Biochemist: A phenylalanine on a helix marks the site on our target, a bacterial MPN domain-containing protein.

The target sequence is: MGLFGFGKTAVHISRSVYEEILNHARESYPNECCGVLVGANYGGERKIFESHRATNANTDRAHDRYIIEANEFNLIDKMARSQSMDIMGFYHSHPDHPDKPSETDRQEGQTGYSYIIISVKGGKDTSMRSWMIEEDTSPFTEEKIKVLENQ

The starting antibody Fv is: VH: QVQLQQSGPRLVRPSQTLSLTCAISGDSIDSSGYLWSWIRQSPSRGLEWLGRTYLRSGFENYYAVSVKSRITVNPDTSRNQFTLQLNSVTPEDTALYYCARVPRFGPKSGVFDYWGQGTLVTVSS VL: QSALTQPASVSGSPGQSITISCTGTSSGVGNLKYVSWYQQHPDKAPKVLLYDVSKRPSGVSSRFSGSKSGNTASLTISGLQAEDQADYHCSSKAGANTFVFGGGTKLTVL

Predicted complex (target, then binder):
């Protein structure tokens, strides 16, 4: 199959955010953690400069489910826009499971965001991947994470 | 407390445009954690979700397939309201129309949590 | 045709239990994700009764319970009371940004 010049979005993340969300995932093990990614879009390239830990409102101890309240989202959105930034996406952790979307993740996913999923196996062994949904009924497709070394 | 107040004509002639307004108090249409929707209800079809709007650039409005060729939902931040326009109406568009809010996130995401009072629109010559 | 099928009507006597079903079809609503239920009294807007299949908002009686098995969600009302006489609607997501309602069920309390 010849490529037609697929310019898939990569998500760029500052070194400090990369380390912080891994740290959050380790600190939260064996529970899921979640948070919001803030940055800006530069000519079609999403760059993430901040992360904000969010309260996981899930009360039924489901290790593969997270809940961010709409009012919490609104507060973070207002803060980001006051700094001329936008919410670029979300992250959450999968304790002892792969860094791939679960069925619940697919049901809750929305178009227009980067979804970073962090695997934390045994509280130590970590990896992360980023995912997006292109259209309303599309499955998640992976996007490349590029870490910004000068950040 | 959040309230949704509807307004608009109750009689529309066939082939014309049905136009309704939903005014929001106790919340802002610019609240990015919520979607703003239109729903209609008729005896033959029950509740029918029509579409929703979202005010952030780079995000699209979404509409039900049954009406997507004829419908527009527009936000208006200056008046804190959103509108429904349904073009080329027929008597089958006669229904009780509601606006509603939907949280995008949290345990109640996808749940229509606040509703307008309803507007019965009759499409007849 | 709605993508969610509900019985048109159900009835019961005070004190009894009844169940209202909501069945998804394969046309985009295969596994009823995040089912919600609404109660609607005459001349009133619908009101959230249950969300996420079985969760009750604050102020909703524990007489209302929900479950799901395969492509069918169920609303059960125990200890029927006269004020339970209303229309009941189920709803689910059809996609990441789209929604669907069931056809509705009229409950009569005899």
């Amino acid at each position: 199959m010849g490529l037609f010049g697929f310019g898939k979005t990569a998500v760029h993340i500052s070194r400090s955010v990369y380390e912080e969300i891994l740290n959050h995932a380790r600190e939260s093990y064996p529970n899921e953690c979640c948070g919001v990614l803030v940055g800006a879009n530069y000519g079609g390239e999403r760059k993430i400069f901040e992360s904000h830990r969010a309260t996981n409102a899930n009360t039924d101890r489901a290790h593969d489910r997270y809940i961010i309240e709409a009012n919490e989202f609104n507060l973070i959105d207002k803060m980001a826009r006051s700094q001329s930034m936008d919410i670029m996406g979300f992250y959450h952790s999968h304790p002892d499971h792969p860094d791939k979307p679960s069925e619940t993740d697919r049901q809750e996913g929305q178009t227009g965001y980067s979804y970073i999923i962090i695997s934390v196996k045994g509280g130590k062994d970590t990896s992360m991947r980023s995912w997006m949904i292109e259209e309303d009924t599309s499955p998640f497709t992976e996007e490349k994470i590029k870490v910004l070394e000068n950040q | 407390q959040v309230q949704l107040q509807q307004s608009g004509p109750r009689l529309v002639r066939p082939s014309q445009t049905l136009s309704l307004t939903c005014a929001i108090s106790g919340d802002s249409i610019d609240s990015s954690g919520y979607l703003w929707s239109w729903i209609r209800q008729s005896p033959s079809r029950g509740l029918e979700w029509l579409g929703r709007t979202y005010l952030r650039s780079g995000f699209e409005n979404y509409y039900a397939v049954s009406v997507k060729s004829r419908i527009t939902v527009n936000p208006d931040t200056s008046r804190n309201q959103f509108t429904l326009q349904l073009n080329s109406v027929t008597p089958e568009d006669t229904a009780l129309y509601y606006c509603a809010r939907v949280p995008r996130f949290g345990p109640k995401s996808g749940v229509f949590d606040y509703w307008g009072q309803g507007t019965l629109v009759t499409v007849s010559s | 045709q709605s993508a969610l099928t509900q019985p048109a009507s159900v009835s019961g006597s005070p004190g009894q239990s009844i169940t209202i079903s909501c069945t998804g079809t394969s046309s985009g609503v295969g596994n009823l994700k995040y089912v919600s239920w609404y109660q609607q009294h005459p001349d009133k807007a619908p009101k959230v009764l249950l969300y996420d299949v079985s969760k009750r908002p604050s102020g909703v009686s524990s007489r209302f319970s929900g479950s799901k098995s395969g492509n069918t969600a169920s609303l059960t009302i125990s200890g029927l009371q006269a004020e339970d006489q209303a229309d009941y609607h189920c709803s689910s997501k059809a996609g990441a940004n789209t929604f669907v309602f069931g056809g509705g069920t009229k409950l009569t309390v005899l």

Structural biologist: Every structure and binding effect here is inferred by computation, not measured. H: and L: mark the antibody's heavy and light chains, each numbered sequentially; unprefixed residues are the target's. Each design is compared with the best so far, the reference.

Biochemist: What happens with H:G33→L and L:D52→S?

Structural biologist: The glycine, in CDR-H1, hydrogen-bonds to N74 through its backbone; the aspartate, in CDR-L2, forms a salt bridge with R65. Together the changes are computed to be neutral. Leucine rests against A70, F73 and N74, while serine lets go of R65, so a gain may offset a loss.

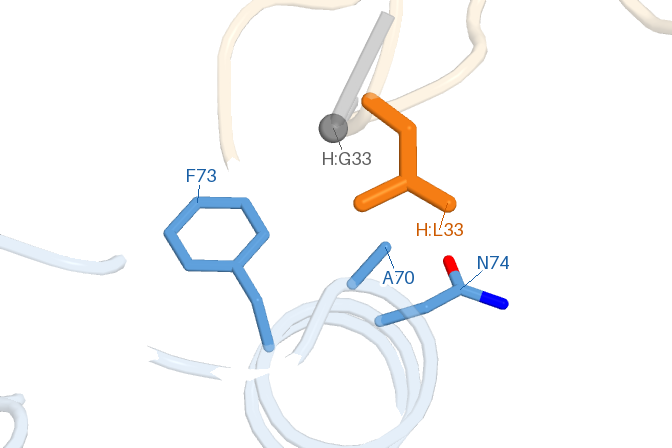
H:G33→L beside A70, F73 and N74, with the old side chain gray, the new one orange and target residues blue. Each close-up shows one of several predicted models, with close polar atoms joined by dashes; some don't hold up in repeat predictions, and the text doesn't count them.

Biochemist: And H:G106→M, in CDR-H3?

Structural biologist: This glycine shares a backbone hydrogen bond with I68. The design is a poorer predicted binder. Methionine touches I67, but that bond disappears and H:P107 leaves I67. The loop probably needs glycine's small size or flexibility.

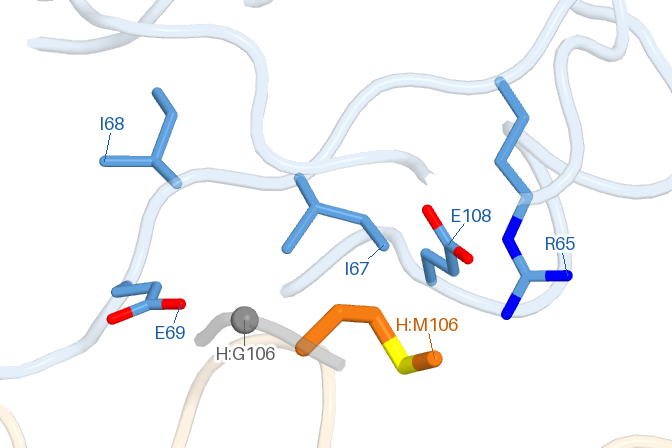
H:G106→M with R65, I67, I68, E69 and E108.

Biochemist: What about L:Y34→L, in CDR-L1?

Structural biologist: Tyrosine lies against R65, Q107 and E108, hydrogen-bonding to E108. The change is computed to be favorable and enters the reference. Leucine touches only E108, but L:K93 gains a hydrogen bond to the G109 backbone and L:A96 meets Q110. A smaller side chain may let CDR-L3 settle closer.

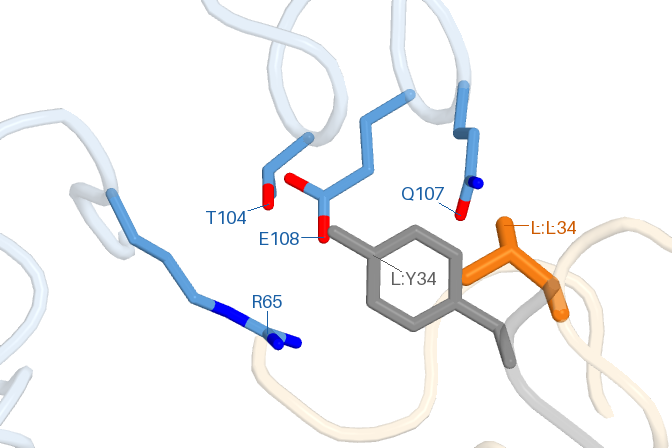
L:Y34→L with R65, T104, Q107 and E108.

Biochemist: How do H:D30→E and H:R104→Y fare?

Structural biologist: The CDR-H1 aspartate grazes R81; the CDR-H3 arginine lies against Q110 and Y113 and hydrogen-bonds to both. Predicted binding is about unchanged. Glutamate only brushes N74 and R81, and tyrosine keeps the packing without the hydrogen bonds, suggesting that packing may suffice there.

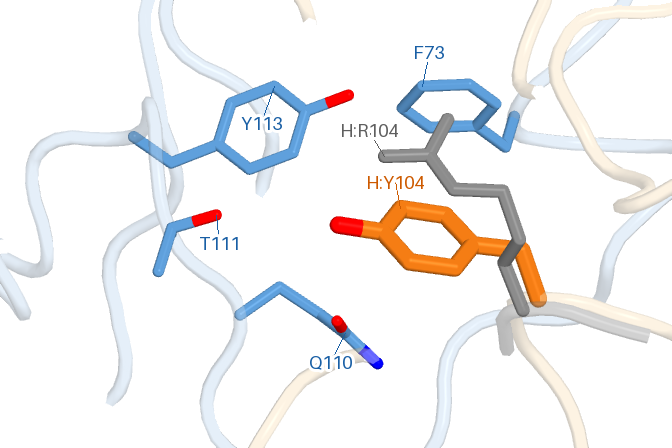
H:R104→Y with F73, Q110, T111 and Y113.

Biochemist: What does H:S31→D do in CDR-H1?

Structural biologist: Serine scarcely reaches N74. This design is a better predicted binder and becomes the reference. Aspartate sits against N74, and H:S32 gains a hydrogen bond to it, although H:G33 and H:Y34 lose theirs to N74 and N71. The loop may fit the helix better overall.

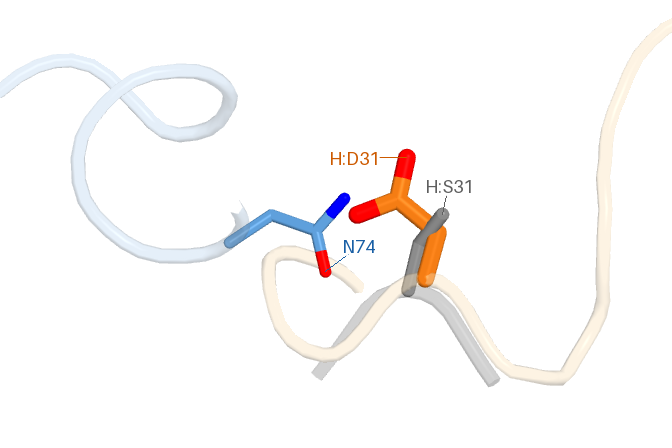
H:S31→D beside N74.

Biochemist: And H:F59→R, in CDR-H2?

Structural biologist: Phenylalanine leans on G112 and Y113. The change is computed to be neutral. Arginine finds no lasting partner, and several hydrogen bonds go, including that between H:G106 and I68. The contacts don't explain this tolerance.

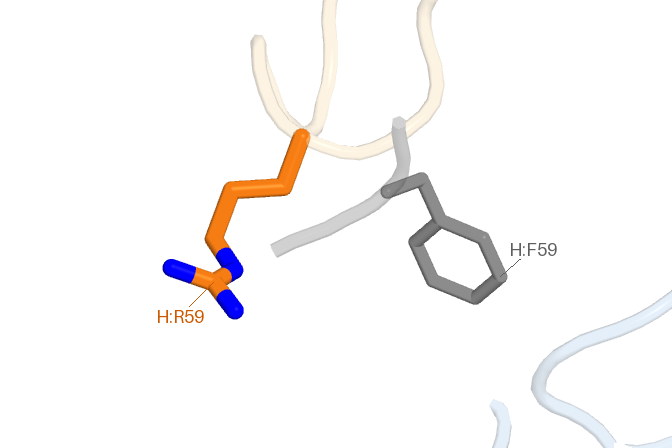
H:F59→R, with the old binder overlaid on the new pose and no target residue near enough to draw.

Biochemist: Suppose H:G33→A comes with H:S109→K?

Structural biologist: The glycine now only skims A70, F73 and N74, and the CDR-H3 serine has no stable contact. The pair is computed to be favorable, so both join the reference. Alanine meets A70, while lysine forms a salt bridge with E108 despite the nearby positive R65. Either the added packing or the charge pairing could be responsible.

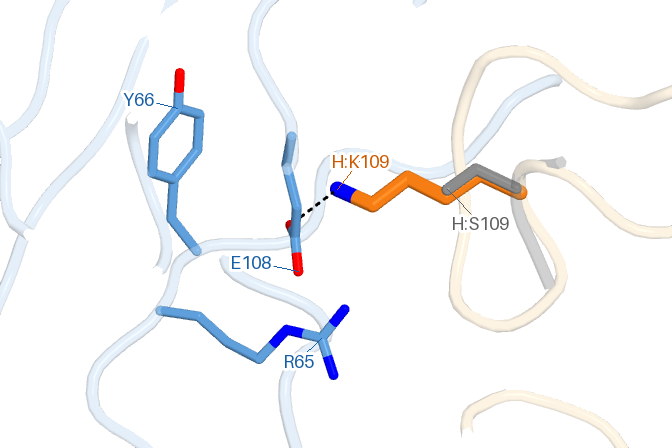
H:S109→K with R65, Y66 and E108.

Biochemist: What comes of H:F105→D, in CDR-H3?

Structural biologist: The ring nestles against A70, F73 and F90. The result is a far poorer predicted binder. Aspartate merely grazes I68 and A70. A short, charged side chain probably cannot cover this hydrophobic patch and is costly to strip of water.

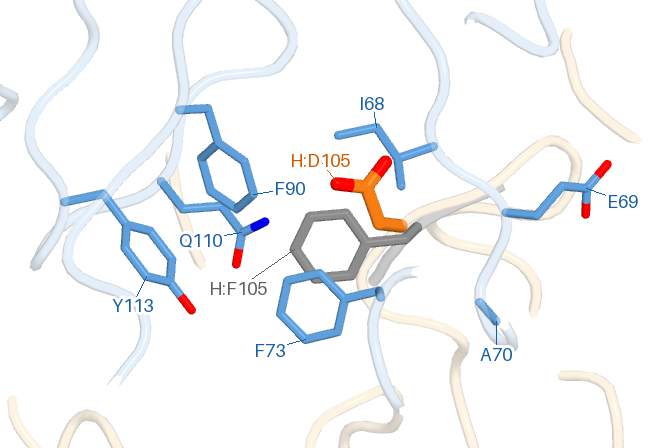
H:F105→D with nearby residues including I68, A70, F73 and F90.

Biochemist: And L:D52→N?

Structural biologist: Aspartate pairs with R65. Its uncharged counterpart is computed to be unfavorable. Asparagine hardly reaches R65, suggesting that the salt bridge matters. Serine also loses it, but in that design the accompanying leucine may compensate.

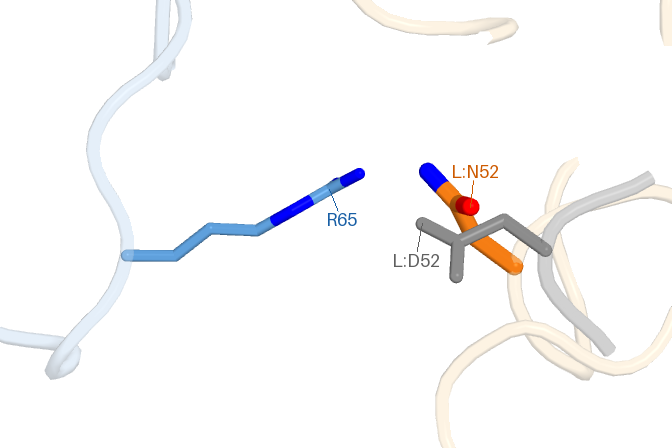
L:D52→N beside R65.

Biochemist: How about H:S32→N, in CDR-H1?

Structural biologist: Serine hydrogen-bonds to D77. The design is a comparable predicted binder, so the reference stands. Asparagine preserves the bond and adds contact with D77; either polar group apparently serves.

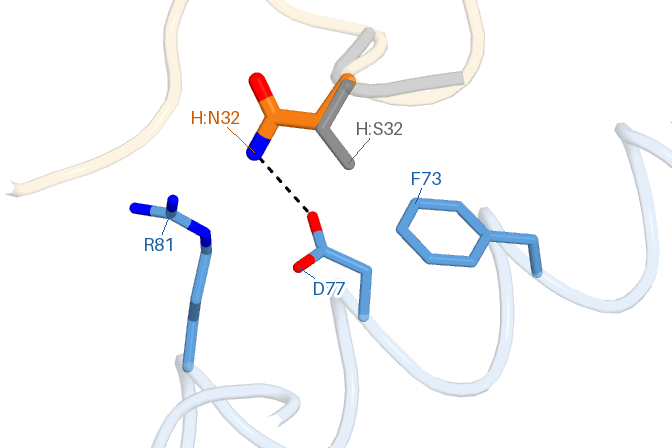
H:S32→N with F73, D77 and R81.

Biochemist: What follows from L:K33→D with L:A96→S?

Structural biologist: The CDR-L1 lysine touches Q107. The CDR-L3 alanine fits against Q110, I133 and D136, its backbone hydrogen-bonding to D136. This combination is a poorer predicted binder. Aspartate gains a hydrogen bond to Q107, and serine bonds to the G109 and D136 backbones but leaves Q110 and I133. The polar gains may not repay the lost packing, though neither change is isolated.

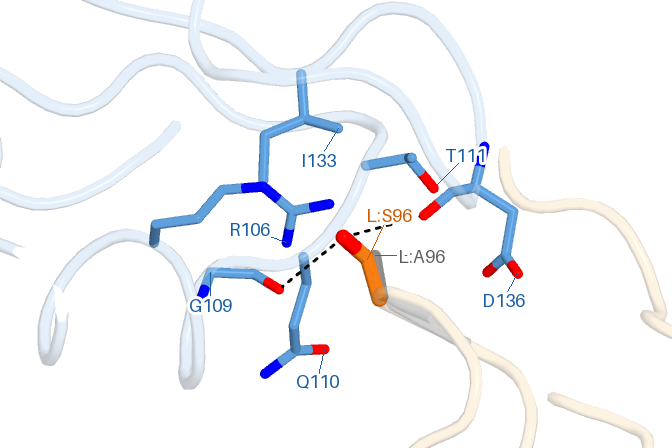
L:A96→S with R106, G109, Q110, T111, I133 and D136.

Biochemist: And H:F105→M?

Structural biologist: Phenylalanine covers A70, F73 and F90. Methionine is computed to be a neutral replacement. It reaches the same residues plus I68, so a flexible hydrophobic chain can apparently stand in for the ring.

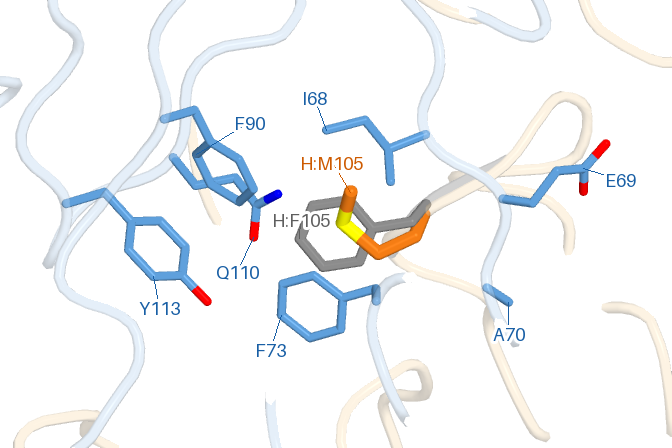
H:F105→M with nearby residues including I68, A70, F73 and F90.

Biochemist: What about H:G106→F together with L:A96→S?

Structural biologist: Glycine bonds to the I68 backbone, and alanine contacts Q110, I133 and D136. The pair is computed to be strongly unfavorable. Phenylalanine presses on R65, I67 and E108, H:K109 loses its salt bridge, and serine again trades packing for hydrogen bonds. Crowding at H:106 would fit the methionine result there, but serine may share the blame.

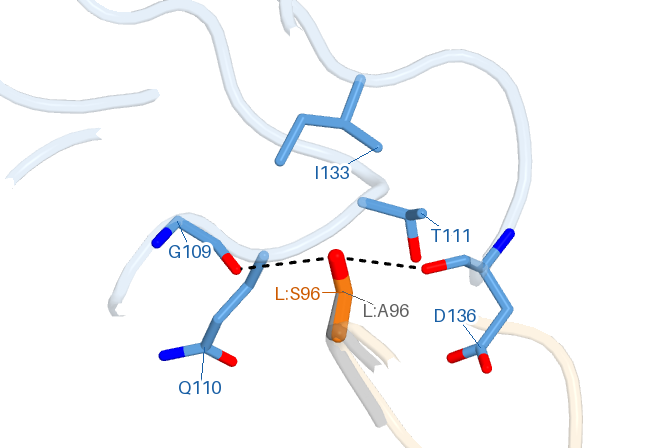
L:A96→S with G109, Q110, T111, I133 and D136.

Biochemist: How does H:R56→N fare in CDR-H2?

Structural biologist: Arginine forms a salt bridge with D77 but lies against the positive R81. Predicted binding stays about level. The backbones of the asparagine and H:S57 now hydrogen-bond to R81. Those bonds and reduced repulsion may balance the lost bridge.

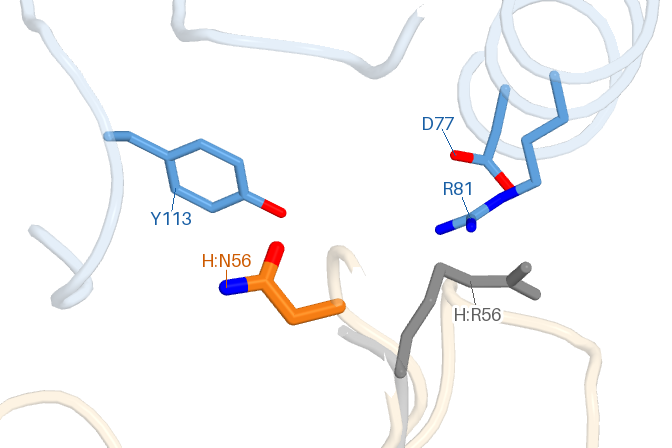
H:R56→N with D77, R81 and Y113.

Biochemist: And H:R56→K with H:F105→W?

Structural biologist: Arginine contacts D77 and R81; phenylalanine contacts A70, F73 and F90. This is a much poorer predicted binder. Lysine leaves D77 and just brushes D86 and I87, while tryptophan keeps the patch and extends to Q110 and Y113. Since asparagine is tolerated at H:56, an oversized ring is a plausible cause, but lysine cannot be excluded.

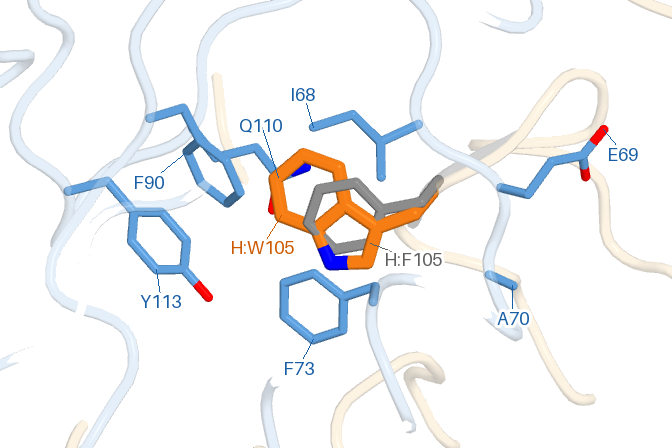
H:F105→W with nearby residues including A70, F73, F90, Q110 and Y113.

Biochemist: What does L:K33→N do?

Structural biologist: Lysine rests on Q107. The change is computed to be neutral. Asparagine retains that contact and hydrogen-bonds to the Q107 backbone, so a positive charge seems unnecessary here.

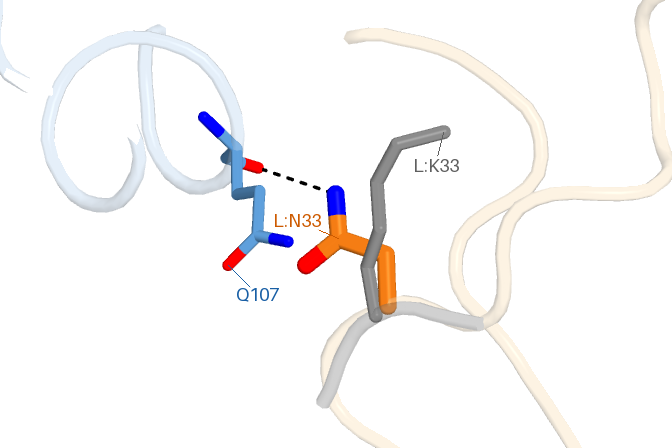
L:K33→N beside Q107.

Biochemist: Which design is best overall?

Structural biologist: The one carrying L:Y34→L, H:S31→D, H:G33→A and H:S109→K. It is a far better predicted binder than the start, with a confidently modelled interface.

Its sequence is: VH: QVQLQQSGPRLVRPSQTLSLTCAISGDSIDDSAYLWSWIRQSPSRGLEWLGRTYLRSGFENYYAVSVKSRITVNPDTSRNQFTLQLNSVTPEDTALYYCARVPRFGPKKGVFDYWGQGTLVTVSS VL: QSALTQPASVSGSPGQSITISCTGTSSGVGNLKLVSWYQQHPDKAPKVLLYDVSKRPSGVSSRFSGSKSGNTASLTISGLQAEDQADYHCSSKAGANTFVFGGGTKLTVL

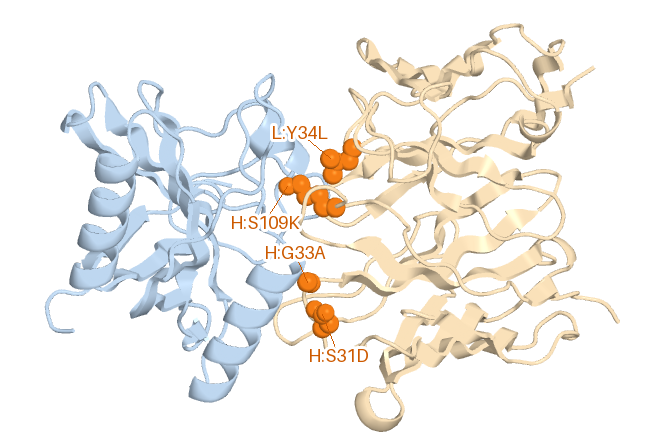
The whole final complex, with the target pale blue, the binder pale orange and side chains that differ from the start as orange spheres.

Biochemist: So what does this target want from a binder?

Structural biologist: The predictions favor phenylalanine or methionine at H:105, covering A70, F73 and F90, with glycine next door at H:106. They favor aspartate at L:52 opposite R65, aspartate at H:31 against N74, and leucine over tyrosine at L:34. Alanine at H:33 and lysine at H:109, facing A70 and E108, are supported as a pair. Alanine at L:96 seems worth keeping where CDR-L3 holds D136, while H:32, H:56, H:59 and L:33 allow some variation.

They disfavor aspartate on the hydrophobic patch, bulk at H:106 and uncompensated loss of the R65 salt bridge. Tryptophan at H:105, lysine at H:56, aspartate at L:33 and serine at L:96 are suspect, though each appears only alongside another change.